User: How does a binder grip a helical surface where oily side chains lie among charged and polar ones? The target is ribosomal protein uS15 from Neisseria meningitidis, and the binder is a nanobody.

Target: MALTVEQKAQIVKDFQRKEGDTGSSEVQVALLTFRINDLTPHFKANPKDHHSRRGLLKMVSQRRRLLAYLRRTQPDTYRALITRLGLRK

Starting nanobody: QGQLVESGGGLVQPGGSLRLSCADAGDFFSSYTMAWYRQAPGKERELVARITSGGSTKYADFVKGRFTISRDNAKSTLYLQMNSLKPEDTAMYYCAREYDNFPNFAYWGQGTRVTVSA

Here is the predicted structure of the unmutated complex.
Amino acid sequence: MALTVEQKAQIVKDFQRKEGDTGSSEVQVALLTFRINDLTPHFKANPKDHHSRRGLLKMVSQRRRLLAYLRRTQPDTYRALITRLGLRK
Amino acid sequence: QGQLVESGGGLVQPGGSLRLSCADAGDFFSSYTMAWYRQAPGKERELVARITSGGSTKYADFVKGRFTISRDNAKSTLYLQMNSLKPEDTAMYYCAREYDNFPNFAYWGQGTRVTVSA
């Protein structure tokens, strides 16, 4: 399912640290989390859909790398972000 | 620090009442579906109540009429009135802003602690 322009803008606005910061790691992680959460029920209902599974795994890996980067470089940003996204352990 | 700030949690005796508030500093509060979730230690986060932009409400089965969700769009504030509290209601309570076409994704507050004990 593709994001509409309006949905993307809402997510960017909610997760940007400063106005105009549309390409930051926080925004990228938020958009990936949206897509992962959108696709996960489909994969669970259709485990033989290898195209969906492969795409999902790539997005999970990309998010993991971005989160690791944020944890190293901006620990306070990382903690706030995982709380806001509901990813806190 | 975030856009959603919960308050009103605390320690209360069984049978008591609390009113939780969630102030939304973001834009367009009146356009979102808002919800309360809770998470007890060792458990997954679960829906407590949801209220749409139009005011329609939904409650989890365990609420059984004890809680009331409401919103004040002029103040950009979401409320949860909790009555007849039980020890099993002890949890961290989270406010969530939900995106209409994507119910599996939300913006979460940091939570407010509710403890119900004698």

Reply: It has to cover the oily patch while giving the polar groups partners. In the starting design, numbered sequentially along each chain, the binder's CDR3 loop covers target Ile11, Phe15 and Phe34, while binder Asp27 and Arg97 pair with target Lys13 and Asp14. All structures and binding changes here are computed, not measured. Each trial is compared with the reference, the best design so far.

User: In the model, does Y32M/Y107D tighten or loosen the complex?

Reply: It loosens the modelled complex. Binder Tyr32 in CDR1 only grazes the target, but Tyr107 in CDR3 lies against target Asp14, Phe15 and Arg84, hydrogen-bonding to the last. The variant has no reliable pose, though aspartate plausibly gives up ring packing and repels Asp14.

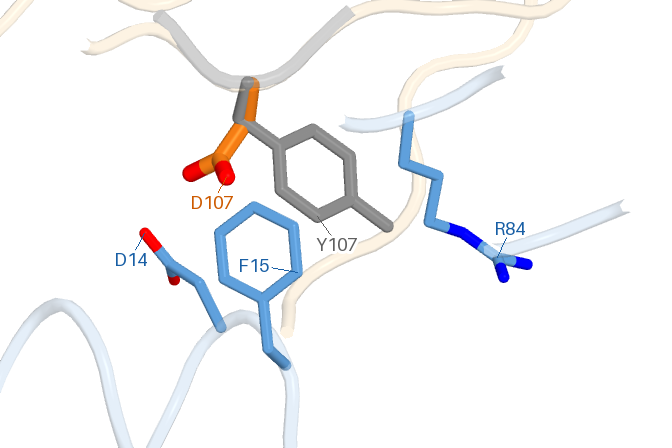
Y107D is overlaid on the reference pose near target Asp14, Phe15 and Arg84, with the old side chain gray, the new orange and target residues blue. Throughout, dashed lines are the polar contacts of just the one model drawn; the description keeps to bonds found in a majority of the models.

User: Does Y99F/F105L sacrifice binding strength?

Reply: Yes, predicted strength drops. In CDR3, Tyr99 loses the hydroxyl that can hydrogen-bond to target Asp14, and Phe105, nestled among target Ile11, Phe15, Thr33, Phe34 and Leu85, shrinks. The new contacts are uncertain, and neither mutation can be blamed alone.

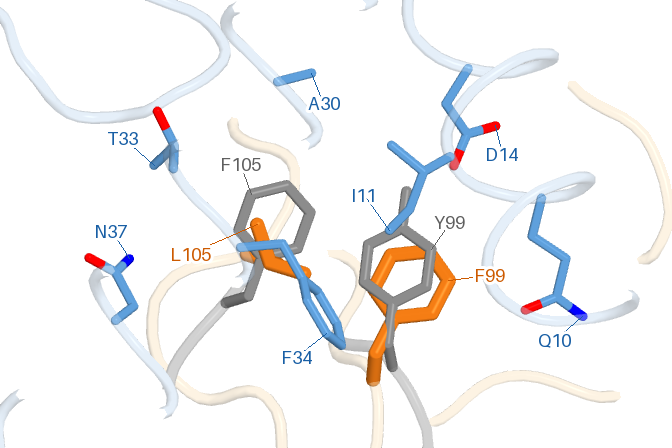
Y99F/F105L is overlaid near target Ile11, Asp14 and Phe34.

User: Is Y32H/A106N an upgrade or a downgrade?

Reply: A predicted upgrade, and the new reference. Binder His32 hydrogen-bonds to target Gln10, which tyrosine only brushes, and binder Phe28 gains contact with target Lys13. Binder Asn106, like alanine, hardly reaches target Arg84. The new bond may explain the gain, but neither mutation is tested alone.

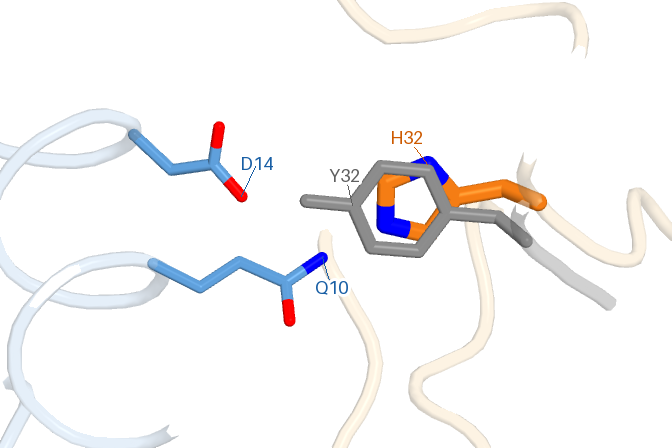
Y32H is shown with target Gln10 and Asp14.

User: Does F105I/Y107R weaken the interaction?

Reply: Yes, greatly, in the prediction. Both binder rings flanking target Phe15 disappear, and arginine might repel target Arg84, although no dependable pose confirms that.

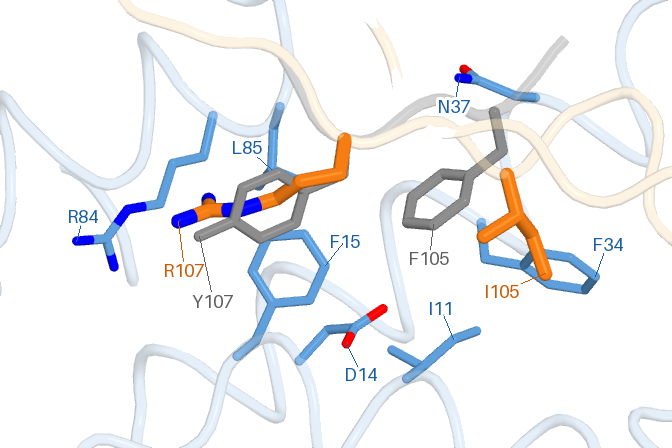
F105I/Y107R is overlaid near target Phe15, Phe34 and Arg84.

User: Does T33S/F102P/F105L tighten or loosen the complex?

Reply: It tightens the computed complex, and all three carry forward. Binder residue 33 makes no lasting contact either way. Pro102 gives up phenylalanine's contacts with target Met1, Gln7 and Phe34, and Leu105 keeps only target Ile11, Thr33 and Phe34. However, binder Tyr99 gains a backbone hydrogen bond to target Gln7 and packing against Phe15, while binder Asp100 meets target Phe34. Perhaps a reshaped loop outweighs the losses.

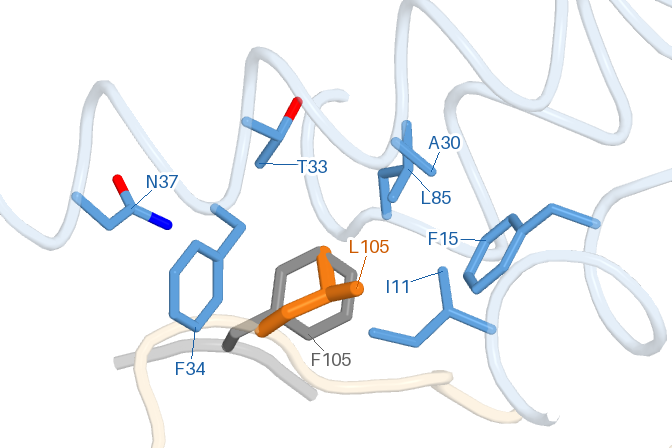
F105L is shown with target Ile11, Phe15 and Phe34.

User: Does L105R/N106V cost binding strength?

Reply: Yes, predicted strength falls sharply, and the binder cannot be placed reliably. Its Asn106 is peripheral, so the likelier cause is swapping Leu105 for a charge beside oily target Ile11 and Phe34.

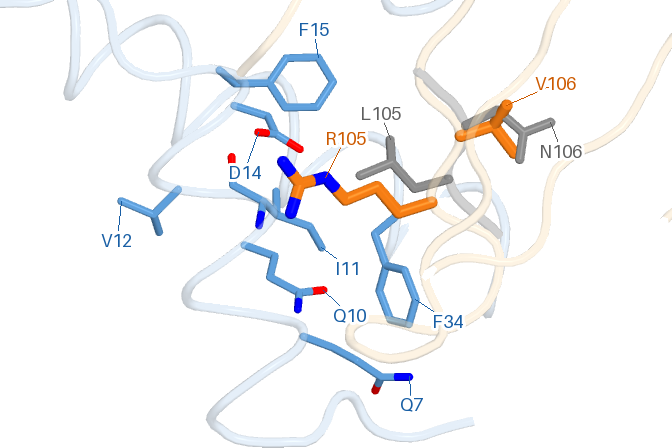
L105R/N106V is overlaid near target Ile11, Phe15 and Phe34.

User: Is D27Y/Y99M a step up or down?

Reply: A long step down in the model. Binder Asp27 in CDR1 loses its salt bridge to target Lys13, and methionine cannot reproduce Tyr99's hydrogen bond to target Asp14. Where the replacements settle is unclear.

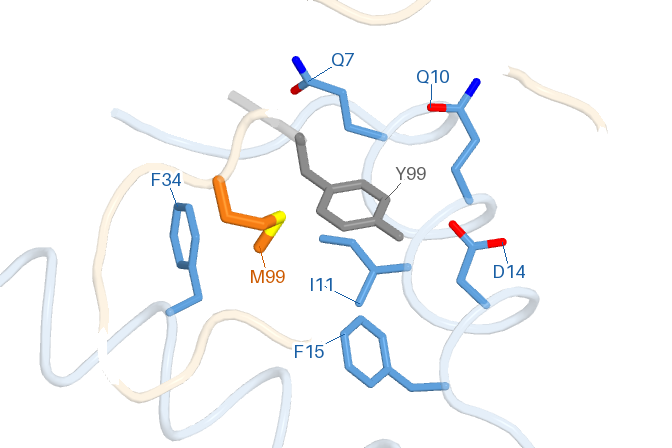
Y99M is overlaid near target Gln10, Ile11 and Asp14.

User: Does Y99V/N106W/Y107K weaken the interaction?

Reply: Yes, it is predicted to be far weaker, with no trustworthy pose. Both binder tyrosines around target Asp14 and Phe15 go, and a bulky tryptophan at peripheral position 106 apparently cannot compensate.

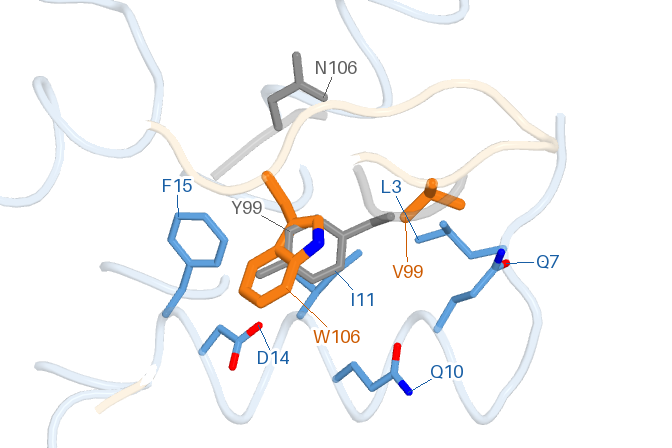
Y99V/N106W is overlaid near target Ile11, Asp14 and Phe15.

User: Is the complex tighter or looser with R97Y/L105P?

Reply: Much looser, as modelled. The binder loses Arg97's salt bridge to target Asp14 and the leucine touching target Ile11 and Phe34. Proline may also distort CDR3 here, but the new geometry is unresolved.

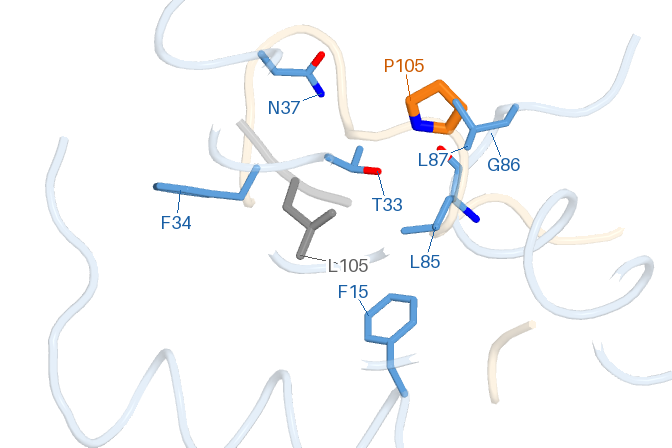
L105P is overlaid near target Phe15, Thr33 and Phe34.

User: Does D27Y/N106D/Y107Q sacrifice strength?

Reply: Yes, a great deal of predicted strength. No convincing pose emerges, but the binder gives up both its charge partner for target Lys13 and its ring against target Phe15 and Arg84, and either could matter.

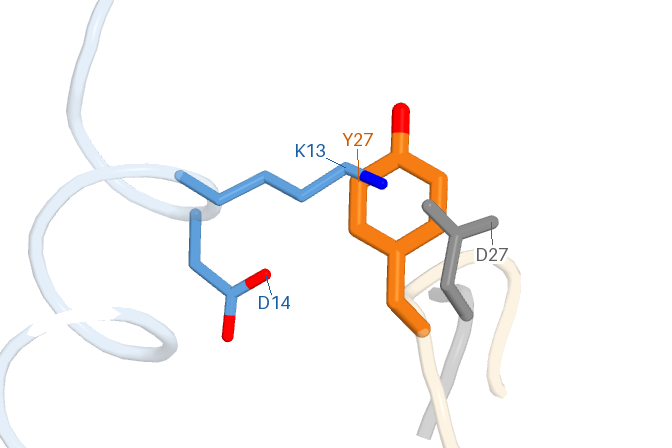
D27Y is overlaid near target Lys13 and Asp14.

User: Is P102L/L105F an upgrade or a downgrade?

Reply: A computed upgrade, which becomes the reference. Where proline has no steady contact, binder Leu102 rests against target Gln7, Gln10, Ile11 and Phe34. Restored Phe105 again reaches target Phe15 and Leu85. Binder Asn101 and Gln110 gain backbone hydrogen bonds to target Gln7 and Arg88, and binder Pro103 meets target Phe34, although Tyr99 in the binder loses some contacts. Fuller coverage of the oily patch probably helps.

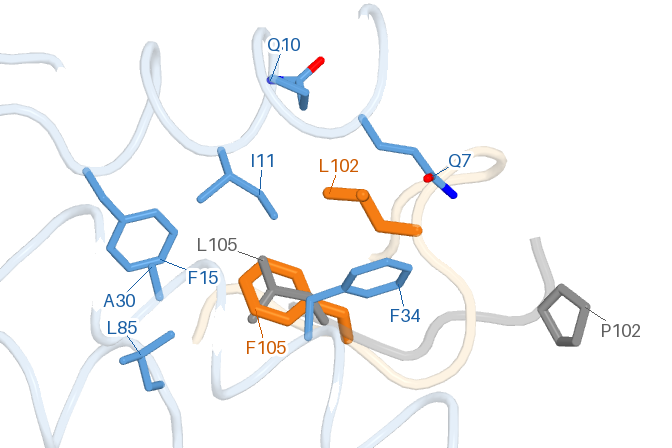
P102L/L105F is shown with target Ile11, Phe15, Phe34 and Leu85.

User: Does D100G/N101K/N106A weaken the interaction?

Reply: Yes, severely in the model, leaving the pose uncertain. Of these binder residues, only Asn101 has a firm contact, a backbone hydrogen bond to target Gln7. Lysine could in principle keep that, so altered loop shape is a possible cause.

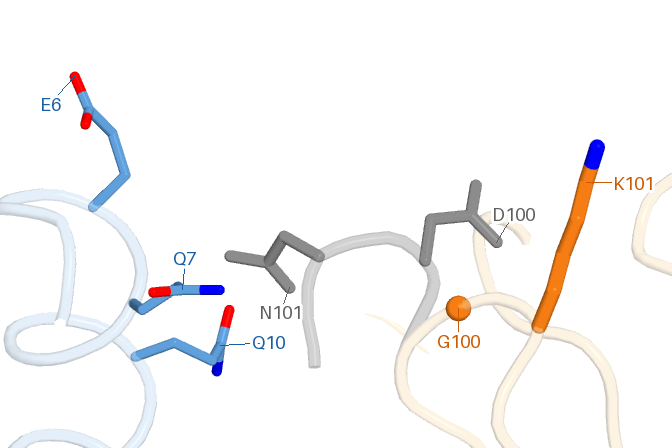
D100G/N101K is overlaid near target Glu6, Gln7 and Gln10.

User: Does F28G/S33T/N106G tighten or loosen the complex?

Reply: It loosens the predicted complex greatly. None of these binder residues has much target contact in the reference, and the variant has no reliable pose, so contacts do not explain it. The glycines might make the loops too flexible.

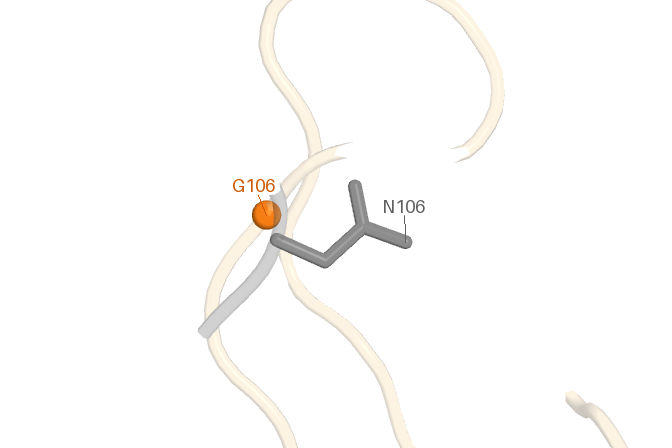
N106G is overlaid on the reference pose, with no target residue close enough to draw.

User: Does D27E/L102M/F105Y cost binding strength?

Reply: Yes, the expected loss is large, despite the conservative chemistry. The binder's partner for target Lys13 lengthens, branched Leu102 becomes more flexible, and Phe105 gains a hydroxyl that may suit its oily surroundings poorly. The new contacts are unknown and the effects inseparable.

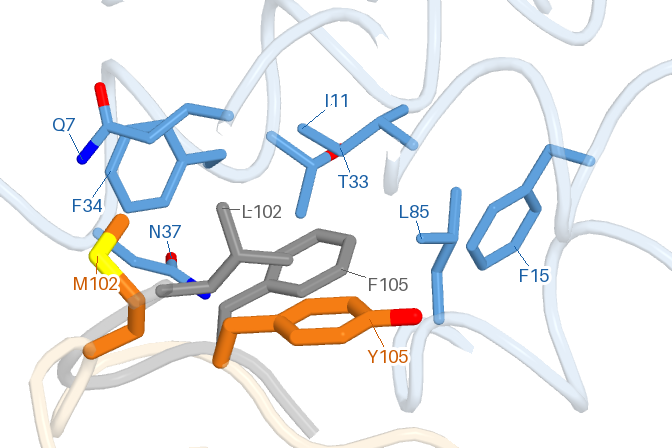
L102M/F105Y is overlaid near target Ile11, Phe15 and Phe34.

User: Is D27E/L102R an upgrade or a downgrade?

Reply: A large predicted downgrade. Binder Glu27 keeps the salt bridge to target Lys13, but Arg102 leaves leucine's patch to hydrogen-bond with the target's Met1 backbone and pair with its Asp38. The pose shifts, and binder Phe105 loses target Ile11. New polar bonds seemingly fail to repay the lost packing.

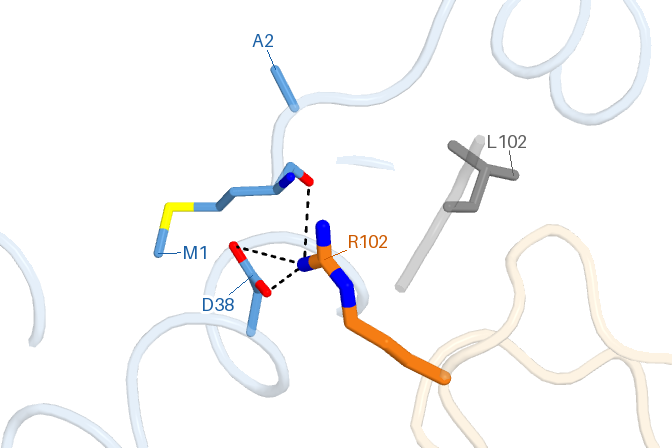
L102R is shown near target Met1 and Asp38, with the old binder laid onto the new pose.

User: Does D27W/Y107T weaken the interaction?

Reply: Yes, modelled binding is far weaker. Tryptophan cannot form a salt bridge with target Lys13, and threonine is probably too short to span target Asp14, Phe15 and Arg84 as tyrosine does. The variant's placement is uncertain.

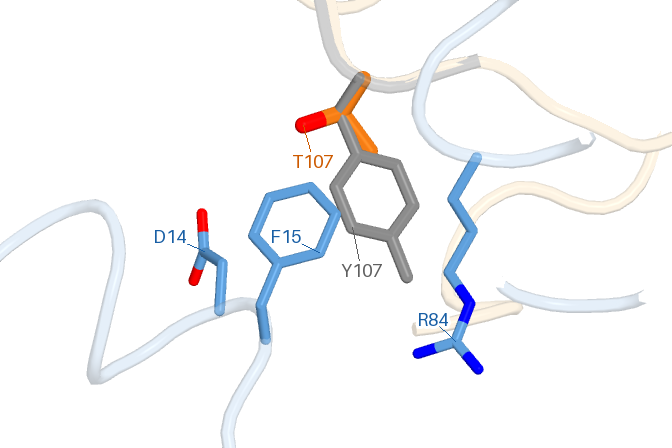
Y107T is overlaid near target Asp14, Phe15 and Arg84.

User: Does L102Y/P103F tighten or loosen the complex?

Reply: It loosens the computed complex greatly. Binder Tyr102 abandons leucine's contacts and only skims target Asp38, Phe103 loses proline's contact with target Phe34, and binder Asn101 loses its bond to target Gln7. The larger rings may not fit this loop arrangement.

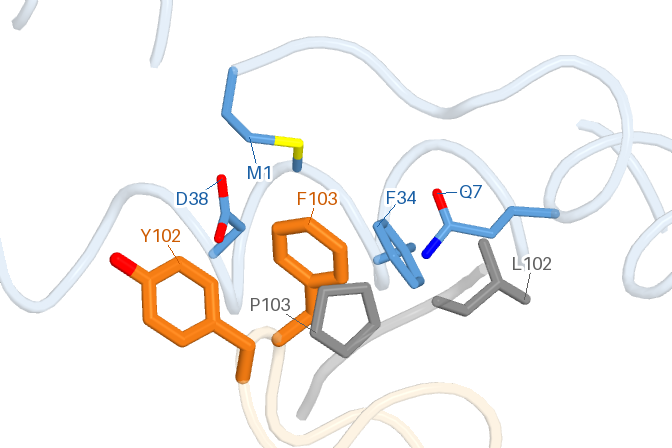
L102Y/P103F is shown near target Gln7, Phe34 and Asp38, with the old binder laid onto the new pose.

User: Which design ranks best overall?

Reply: The reference reached with P102L/L105F, which differs from the start by Y32H/T33S/F102L/A106N. It is predicted to bind far better than the start, with moderate confidence in its interface.

Final nanobody: QGQLVESGGGLVQPGGSLRLSCADAGDFFSSHSMAWYRQAPGKERELVARITSGGSTKYADFVKGRFTISRDNAKSTLYLQMNSLKPEDTAMYYCAREYDNLPNFNYWGQGTRVTVSA

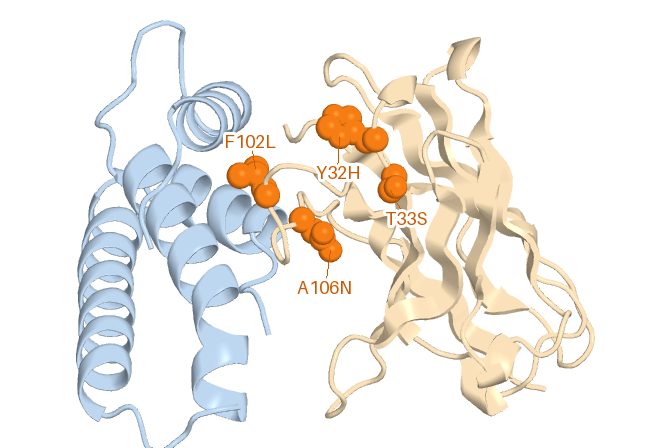
The final complex shows the target in pale blue and the binder in pale orange, with side chains that differ from the start as orange spheres.

User: What does this target want from a binder?

Reply: The predictions favor a nonpolar CDR3 center over target Ile11, Phe15 and Phe34: leucine at 102, proline at 103 and phenylalanine at 105, where leucine also serves in one loop setting. Around it, they favor an acid at binder 27 for target Lys13, binder Arg97 and Tyr99 for target Asp14, and binder Tyr107 against target Phe15 and Arg84. Binder Asn104 and framework Trp108, never varied, add backbone hydrogen bonds to target Asn37 and Arg84.

They disfavor charge at binder 102 or 105, rings at both 102 and 103, extra loop glycines, and loss of the contacting tyrosines or salt bridges. Because the mutations come in groups, each single-position preference remains an inference.